Client: My target is a DUF7426 domain-containing protein from Corynebacterium: MRDLREFHDPRLHLPICGEDIIIESPTADEGLRIKRHMYAGGSTPQDEMRMIAMLFHADYDEDTDTMSGGLWDRLNGMGLSLHEIIHVGNTALAHFGVSAEFGEFWWENRLGKENEPLIPEAEMQAAKDMAETMREEAPTPASMPKKK

The starting design is a 93-residue minibinder: SREEKEKRLEELAKELAELFNKAFAEAPEEAESYRRQAQNIINLLKKHGIYVDISIEVKEKGVEIVIKDPENLDKAIKFLELLIKHVEGELNQ

Predicted starting complex, target first:
């Protein structure tokens, strides 16, 4: 029988900005915590950030709602937005907490849209309608004790 | 075709419902735990903008898989295939 690591790579590999970003497997105990979190529905945004910080080997400061260190610093330094970094984190949570197949599904979240515009026409029309509404509602009413 | 994809989706929904019906007949408390876990995963996908609106509902006649207005049939089909595989793995342990 071959060694487990000869045919099993426990790490998650994600292509980000042309780089192969590697997320290390959690320990067995950490993996159980992630699994519990996923199966509970993720509960709170703070719990989500704690789990992402664990996978990123980063520190989440709940008092200031800030993250630093580990993979967080690297992704932030690459110029990724908050949304993009959270997408990376949630992909990792799905991958390690549920299955590799769910992680892939989460990563590709627009699966089956190869034949469609990146921004669906309905979303594009809604954005245009909103922008037109904002231009027609000038000036913007002051929020504090004024009325329009 | 679209019609073939809609038929496939209905077949998968029926398969998933049958898995849960068997599980509820054997061990209702465990089956409910797995149903909630699956529903929680579905709800997490929705929170993050994934366009599959699926509910696993326990009715008097048995489990019903409710699929509301799927925007992308290929994505919904792929998701149900993954979910069935996952649920089979959990229930057969």
């Amino acid at each position: 029988m071959r060694d487990l690591r000869e045919f099993h790579d426990p790490r998650l590999h994600l292509p980000i900005c042309g780089e192969d970003i590697i997320i290390e497997s959690p320990t067995a105990d950490e993996g159980l915590r992630i699994k519990r979190h996923m199966y509970a529905g993720g509960s709170t945004p703070q719990d989500e950030m704690r789990m992402i910080a664990m996978l990123f080997h980063a520190d989440y400061d709940e008092d200031t709602d800030t993250m630093s260190g580990g993979l967080w610093d690297r992704l932030n330094g690459m110029g990724l937005s908050l949304h993009e970094i959270i997408h990376v984190g949630n992909t990792a949570l799905a991958h390690f907490g549920v299955s590799a197949e769910f992680g892939e599904f989460w990563w590709e979240n627009r699966l089956g849209k190869e034949n469609e515009p990146l921004i669906p026409e309905a979303e594009m029309q809604a954005a245009k309608d909103m922008a037109e509404t904002m231009r027609e509602e000038a000036p913007t009413p002051a929020s504090m004790p004024k009325k329009k | 075709s679209r019609e073939e994809k809609e038929k496939r989706l209905e077949e998968l929904a029926k398969e998933l419902a049958e898995l849960f019906n068997k599980a509820f007949a054997e061990a209702p408390e465990e089956a409910e735990s797995y149903r909630r876990q699956a529903q929680n995963i579905i709800n997490l996908l929705k929170k993050h903008g994934i366009y599959v609106d699926i509910s696993i509902e326990v009715k008097e006649k048995g489990v019903e898989i409710v699929i509301k207005d799927p925007e992308n049939l290929d994505k919904a089909i792929k998701f149900l295939e993954l979910l069935i595989k996952h649920v089979e793995g959990e229930l057969n342990q």

How does it sit?

Consultant: All structures and outcomes here are computed predictions, untested by experiment. On binder helix 2, N40 hydrogen-bonds to the backbone of target Y39, and H48 to target E48 and N90. Binder I41, L44 and L45, with F79 and L82 on helix 3, cover a hydrophobic patch of target M38, Y39, F102, F105 and W106.

Client: Compared with the start, does N40L improve binding?

Consultant: No, predicted binding declines. Leucine still touches target Y39, but its side chain cannot hydrogen-bond to the backbone there, and the pose shifts.

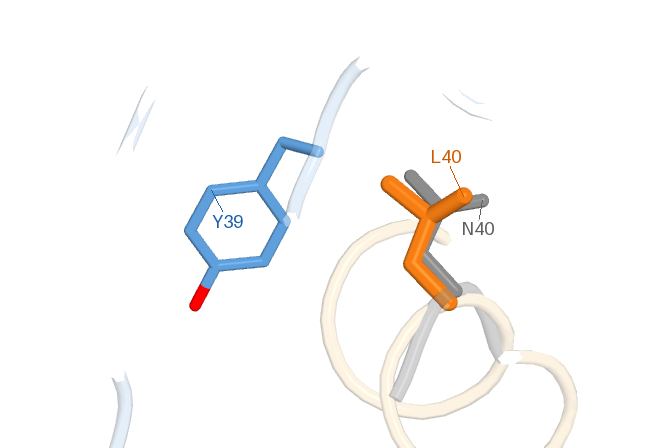
N40L beside target Y39, with the old binder overlaid on the new pose (old side chain gray, new orange, target blue). These views use one predicted model apiece and draw its polar contacts as dashes; only those that persist from model to model count as bonds in the text.

Client: What happens with H86Q, on helix 3?

Consultant: Predicted binding improves, making this mutant the running best. Glutamine keeps histidine's hydrogen bond to target Y39 while giving up its packing against target Y39 and F102, which suggests the ring is dispensable.

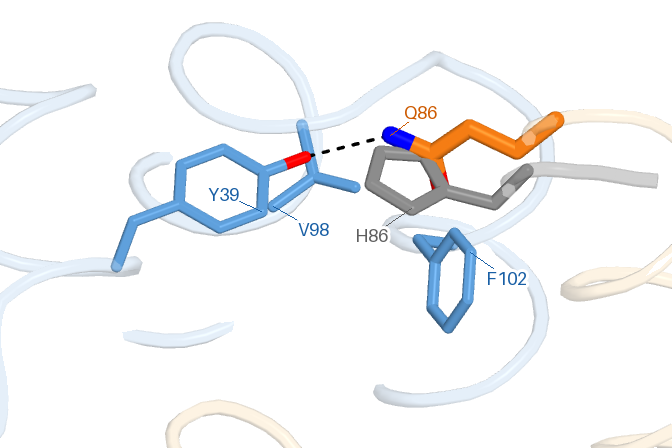
H86Q with target Y39, V98 and F102.

Client: Is adding N40Q bad news?

Consultant: Yes, very bad news for predicted binding. Asparagine now bonds to the backbone of target Y39 and A40; glutamine loses both bonds, and the binder shifts. The same amide, one carbon farther out, probably overshoots.

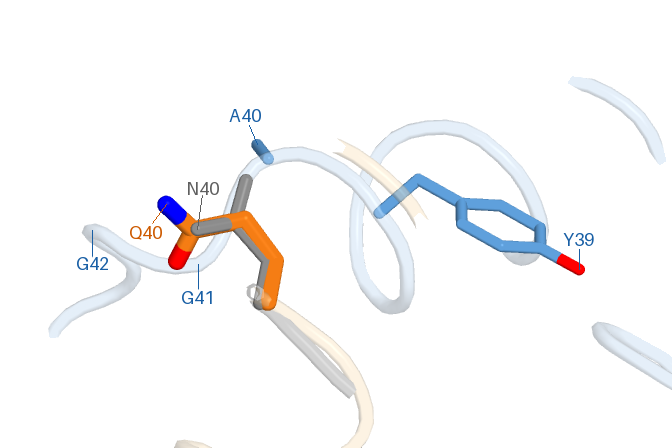
N40Q with target Y39, A40, G41 and G42, old binder overlaid.

Client: Is the H48Q mutant a worse binder than the running best?

Consultant: No, it is expected to bind about the same, so histidine stays. Its hydrogen bond to target E48 gives way to glutamine's bonds with target N90 and W106, apparently an even trade.

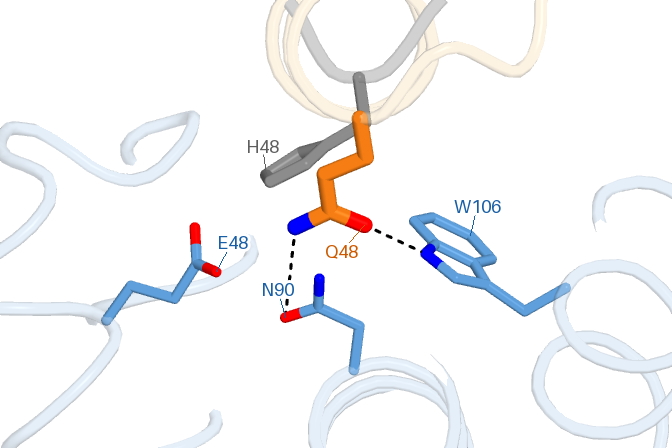
H48Q with target E48, N90 and W106.

Client: Does K47S, on helix 2, make the binder less effective?

Consultant: Yes, less effective in the prediction. Lysine hydrogen-bonds to the backbone of target S43. Serine, presumably too short to reach, makes no lasting contact, and the pose moves.

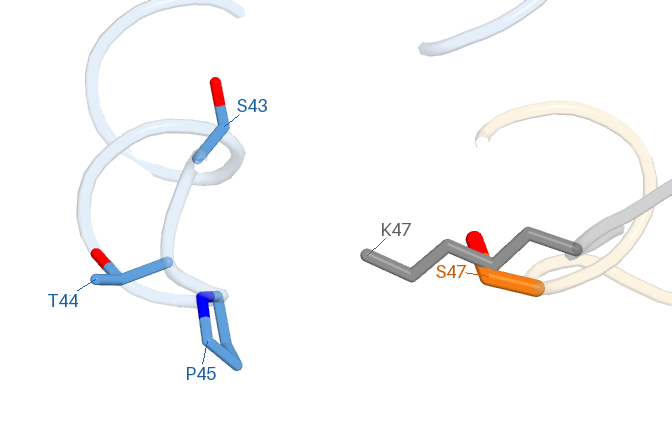
K47S with target S43, T44 and P45.

Client: Does L45A improve on the running best?

Consultant: Yes, modelled binding improves, and the swap is carried forward with H86Q. Leucine touched target F105 and W106; alanine touches only W106. The smaller side chain may let the binder settle differently: its L44 leaves target W106 for G41 and G42, and its K47 bonds to the backbone of target G41.

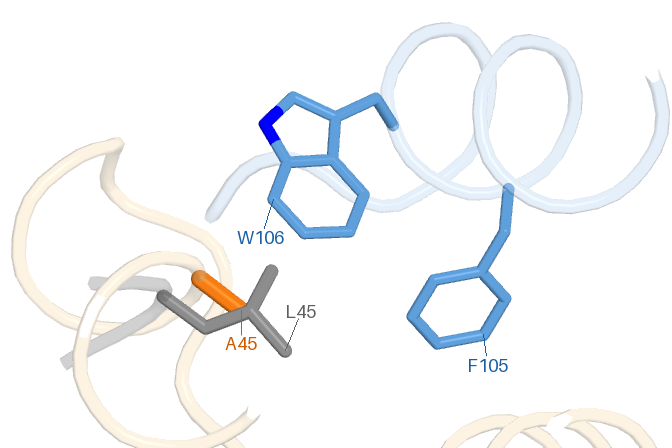
L45A with target F105 and W106.

Client: What happens with N40Q on this new background?

Consultant: Predicted binding weakens. Glutamine again loses the backbone bond to target Y39, and as the pose shifts, binder L44 and K47 lose their new glycine contacts.

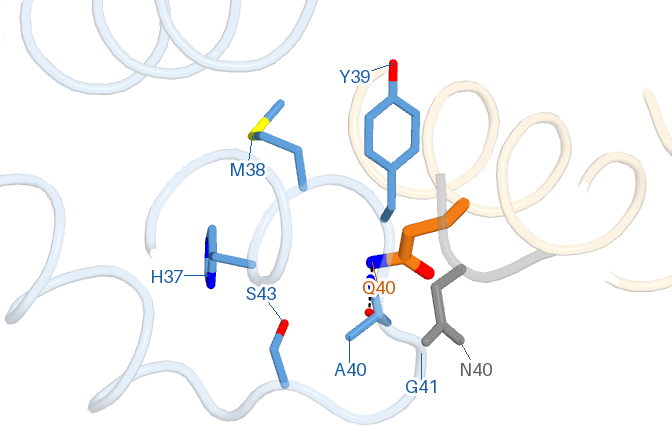
N40Q with target H37 through G41 and S43.

Client: Is H48L bad news?

Consultant: Yes, predicted binding falls sharply. Histidine now hydrogen-bonds to target E48 and W106. Leucine instead lies against target F102 and W106 in a shifted pose, and hydrophobic contact seems a poor substitute for those bonds.

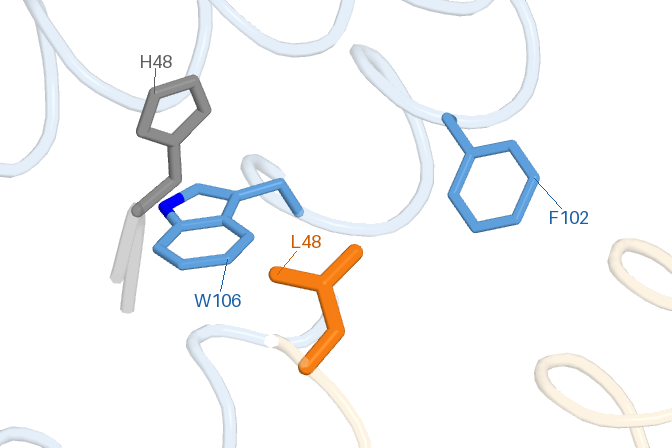
H48L with target F102 and W106, old binder overlaid.

Client: Is the binder worse after I50K, in the loop following helix 2?

Consultant: Yes, it is predicted to bind far worse. Isoleucine nestles against target F105, W106 and N109, whereas lysine finds no stable partner and the binder adopts a different pose. A charge probably suits this largely aromatic surface badly.

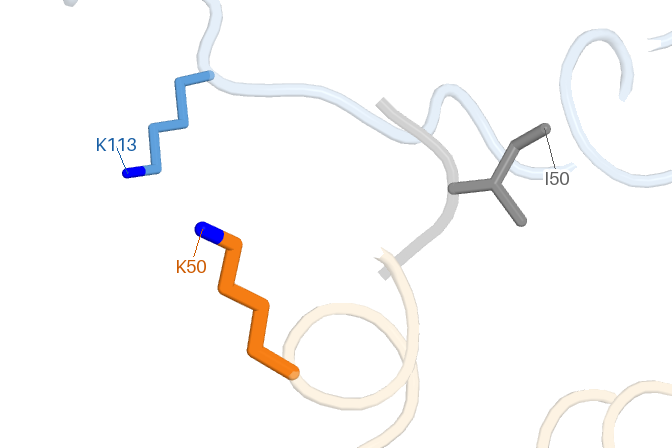
I50K with target K113, old binder overlaid.

Client: Does K47R make it less effective?

Consultant: Yes, computed binding is weaker. Arginine trades lysine's backbone bond at target G41 for one at target S43, plus a salt bridge to target E48. The pose shifts, but these plausible contacts do not explain the decline.

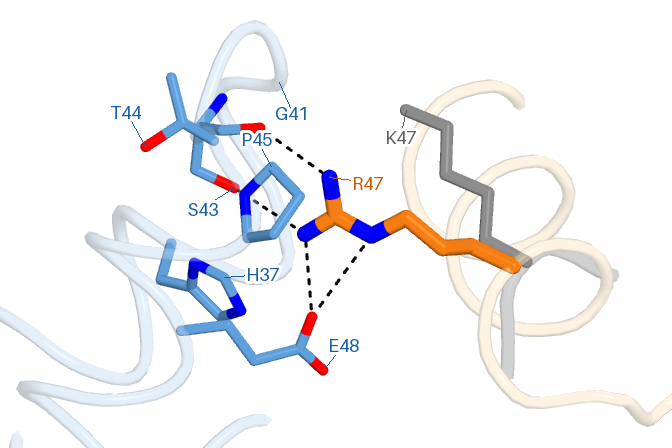
K47R with target residues including G41, S43 and E48.

Client: Does E32K, on helix 2, improve binding?

Consultant: No, predicted binding declines. Neither side chain holds a contact with the target, yet the binder shifts and its L44 and K47 let go of target G41. Any effect of the charge reversal seems indirect.

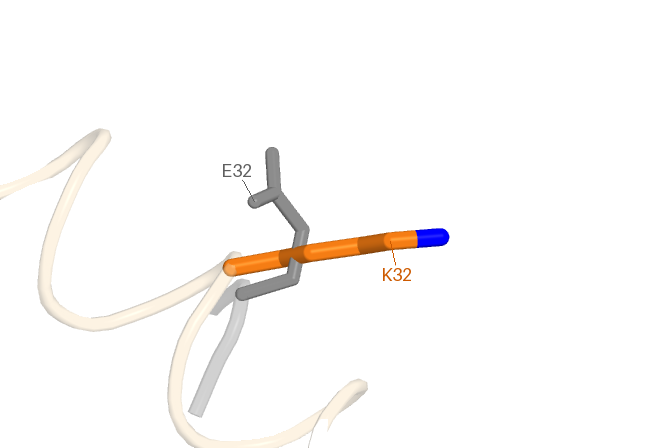
E32K, with no target residue near enough to draw.

Client: What happens if we go with L44P?

Consultant: Expected binding gets much weaker. Leucine rests on target M38, G41 and G42; with proline, the binder cannot be placed reliably. Proline lacks a backbone NH and likely disrupts helix 2.

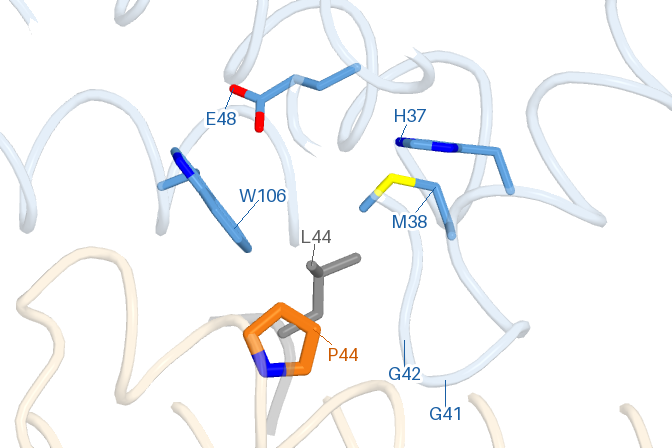
L44P with target residues including M38, G41 and G42.

Client: Is F79Y bad news?

Consultant: Yes, the predicted loss is large. Phenylalanine meets target F102 and F105, while tyrosine keeps only F105 as the binder moves. The added hydroxyl may be hard to accommodate among those rings.

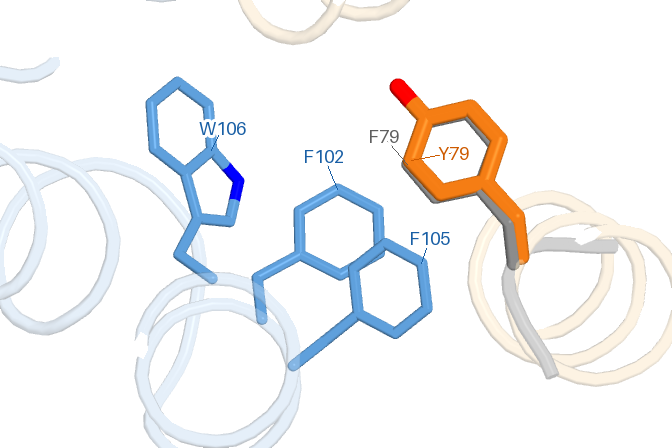
F79Y with target F102, F105 and W106.

Client: Is the N40F mutant worse than the running best?

Consultant: Yes, its modelled binding is far worse. The ring reaches target H37, M38 and S43 in a shifted pose, but the backbone bond to target Y39 is gone. Leucine and glutamine lost it too, suggesting that bond matters.

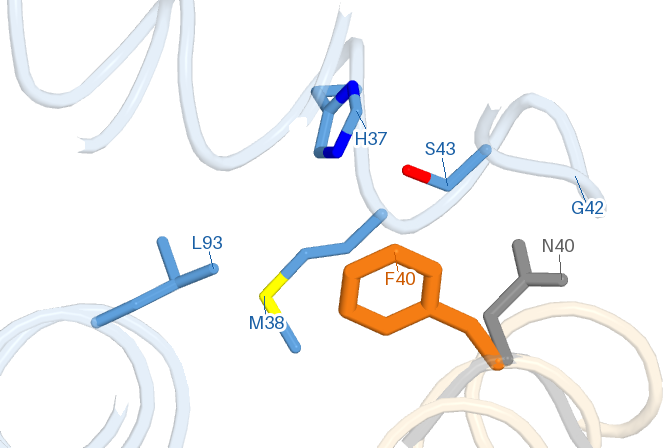
N40F with target residues including H37, M38 and S43, old binder overlaid.

Client: Does L82F make the binder less effective?

Consultant: Yes, far less effective by prediction. Leucine fits against target E101, F102 and F105. The mutant has no dependable pose to inspect, so crowding by the larger ring is only a guess.

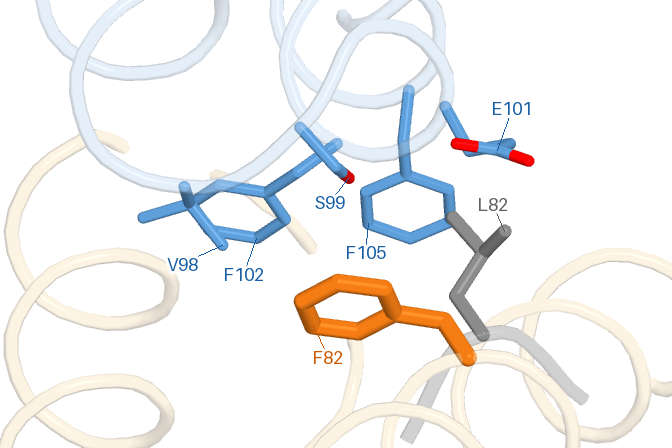
L82F with target residues including E101, F102 and F105.

Client: Does L44W improve binding?

Consultant: No, predicted binding drops steeply. Tryptophan keeps target M38, leaves the glycines, reaches target N90, L93, A94 and W106, and bonds to target E48. Its bulk may displace its neighbors, since binder K47 and H48 lose their bonds to target G41 and W106, respectively.

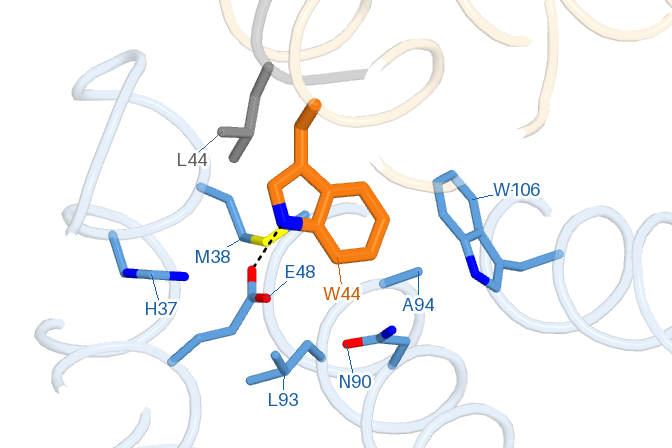
L44W with target residues including M38, E48, N90 and W106.

Client: What happens with H48V?

Consultant: Computed binding weakens. Valine retains contact with target W106 but loses histidine's hydrogen bonds to it and to target E48, and the binder docks differently. With glutamine tolerated earlier and leucine not, this position appears to need hydrogen bonding.

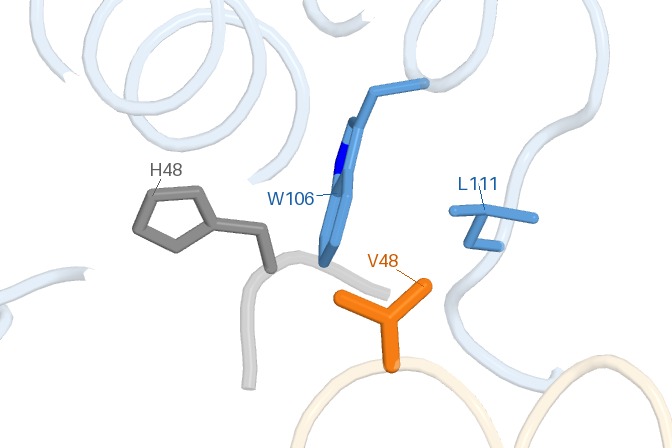
H48V with target W106 and L111, old binder overlaid.

Client: Which design comes out best overall?

Consultant: L45A+H86Q, predicted to bind far better than the start, with a confidently modelled interface. Its sequence is: SREEKEKRLEELAKELAELFNKAFAEAPEEAESYRRQAQNIINLAKKHGIYVDISIEVKEKGVEIVIKDPENLDKAIKFLELLIKQVEGELNQ

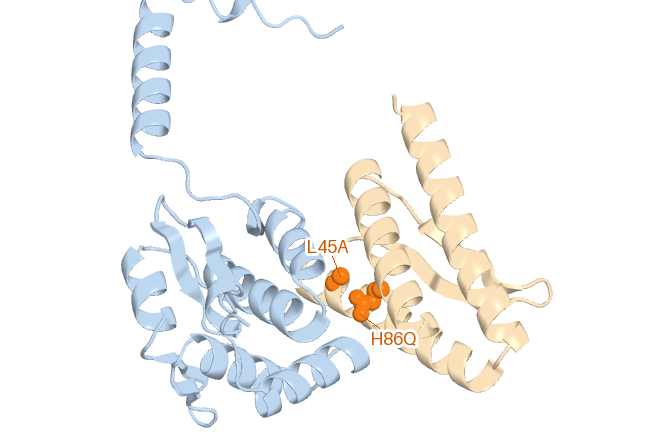
The final complex, target pale blue and binder pale orange, with L45A and H86Q as orange spheres.

Client: So what does this target want from a binder?

Consultant: The predictions favor hydrophobic side chains over target F102, F105 and W106, supplied by binder I50, F79 and L82, with a small alanine at 45. Binder L44 suits target M38 and the glycine loop beside it.

Around that patch they favor well-placed hydrogen bonds: binder N40 to the backbone of target Y39, binder Q86 to that same tyrosine, binder K47 to the target loop's backbone, and histidine or perhaps glutamine at binder position 48, facing target E48, N90 and W106.

On the binder, they argue against replacing N40 or K47, putting lysine at 32 or 50, making 48 nonpolar, placing proline at 44, or enlarging 44, 79 or 82, even where a bigger side chain offers new contacts.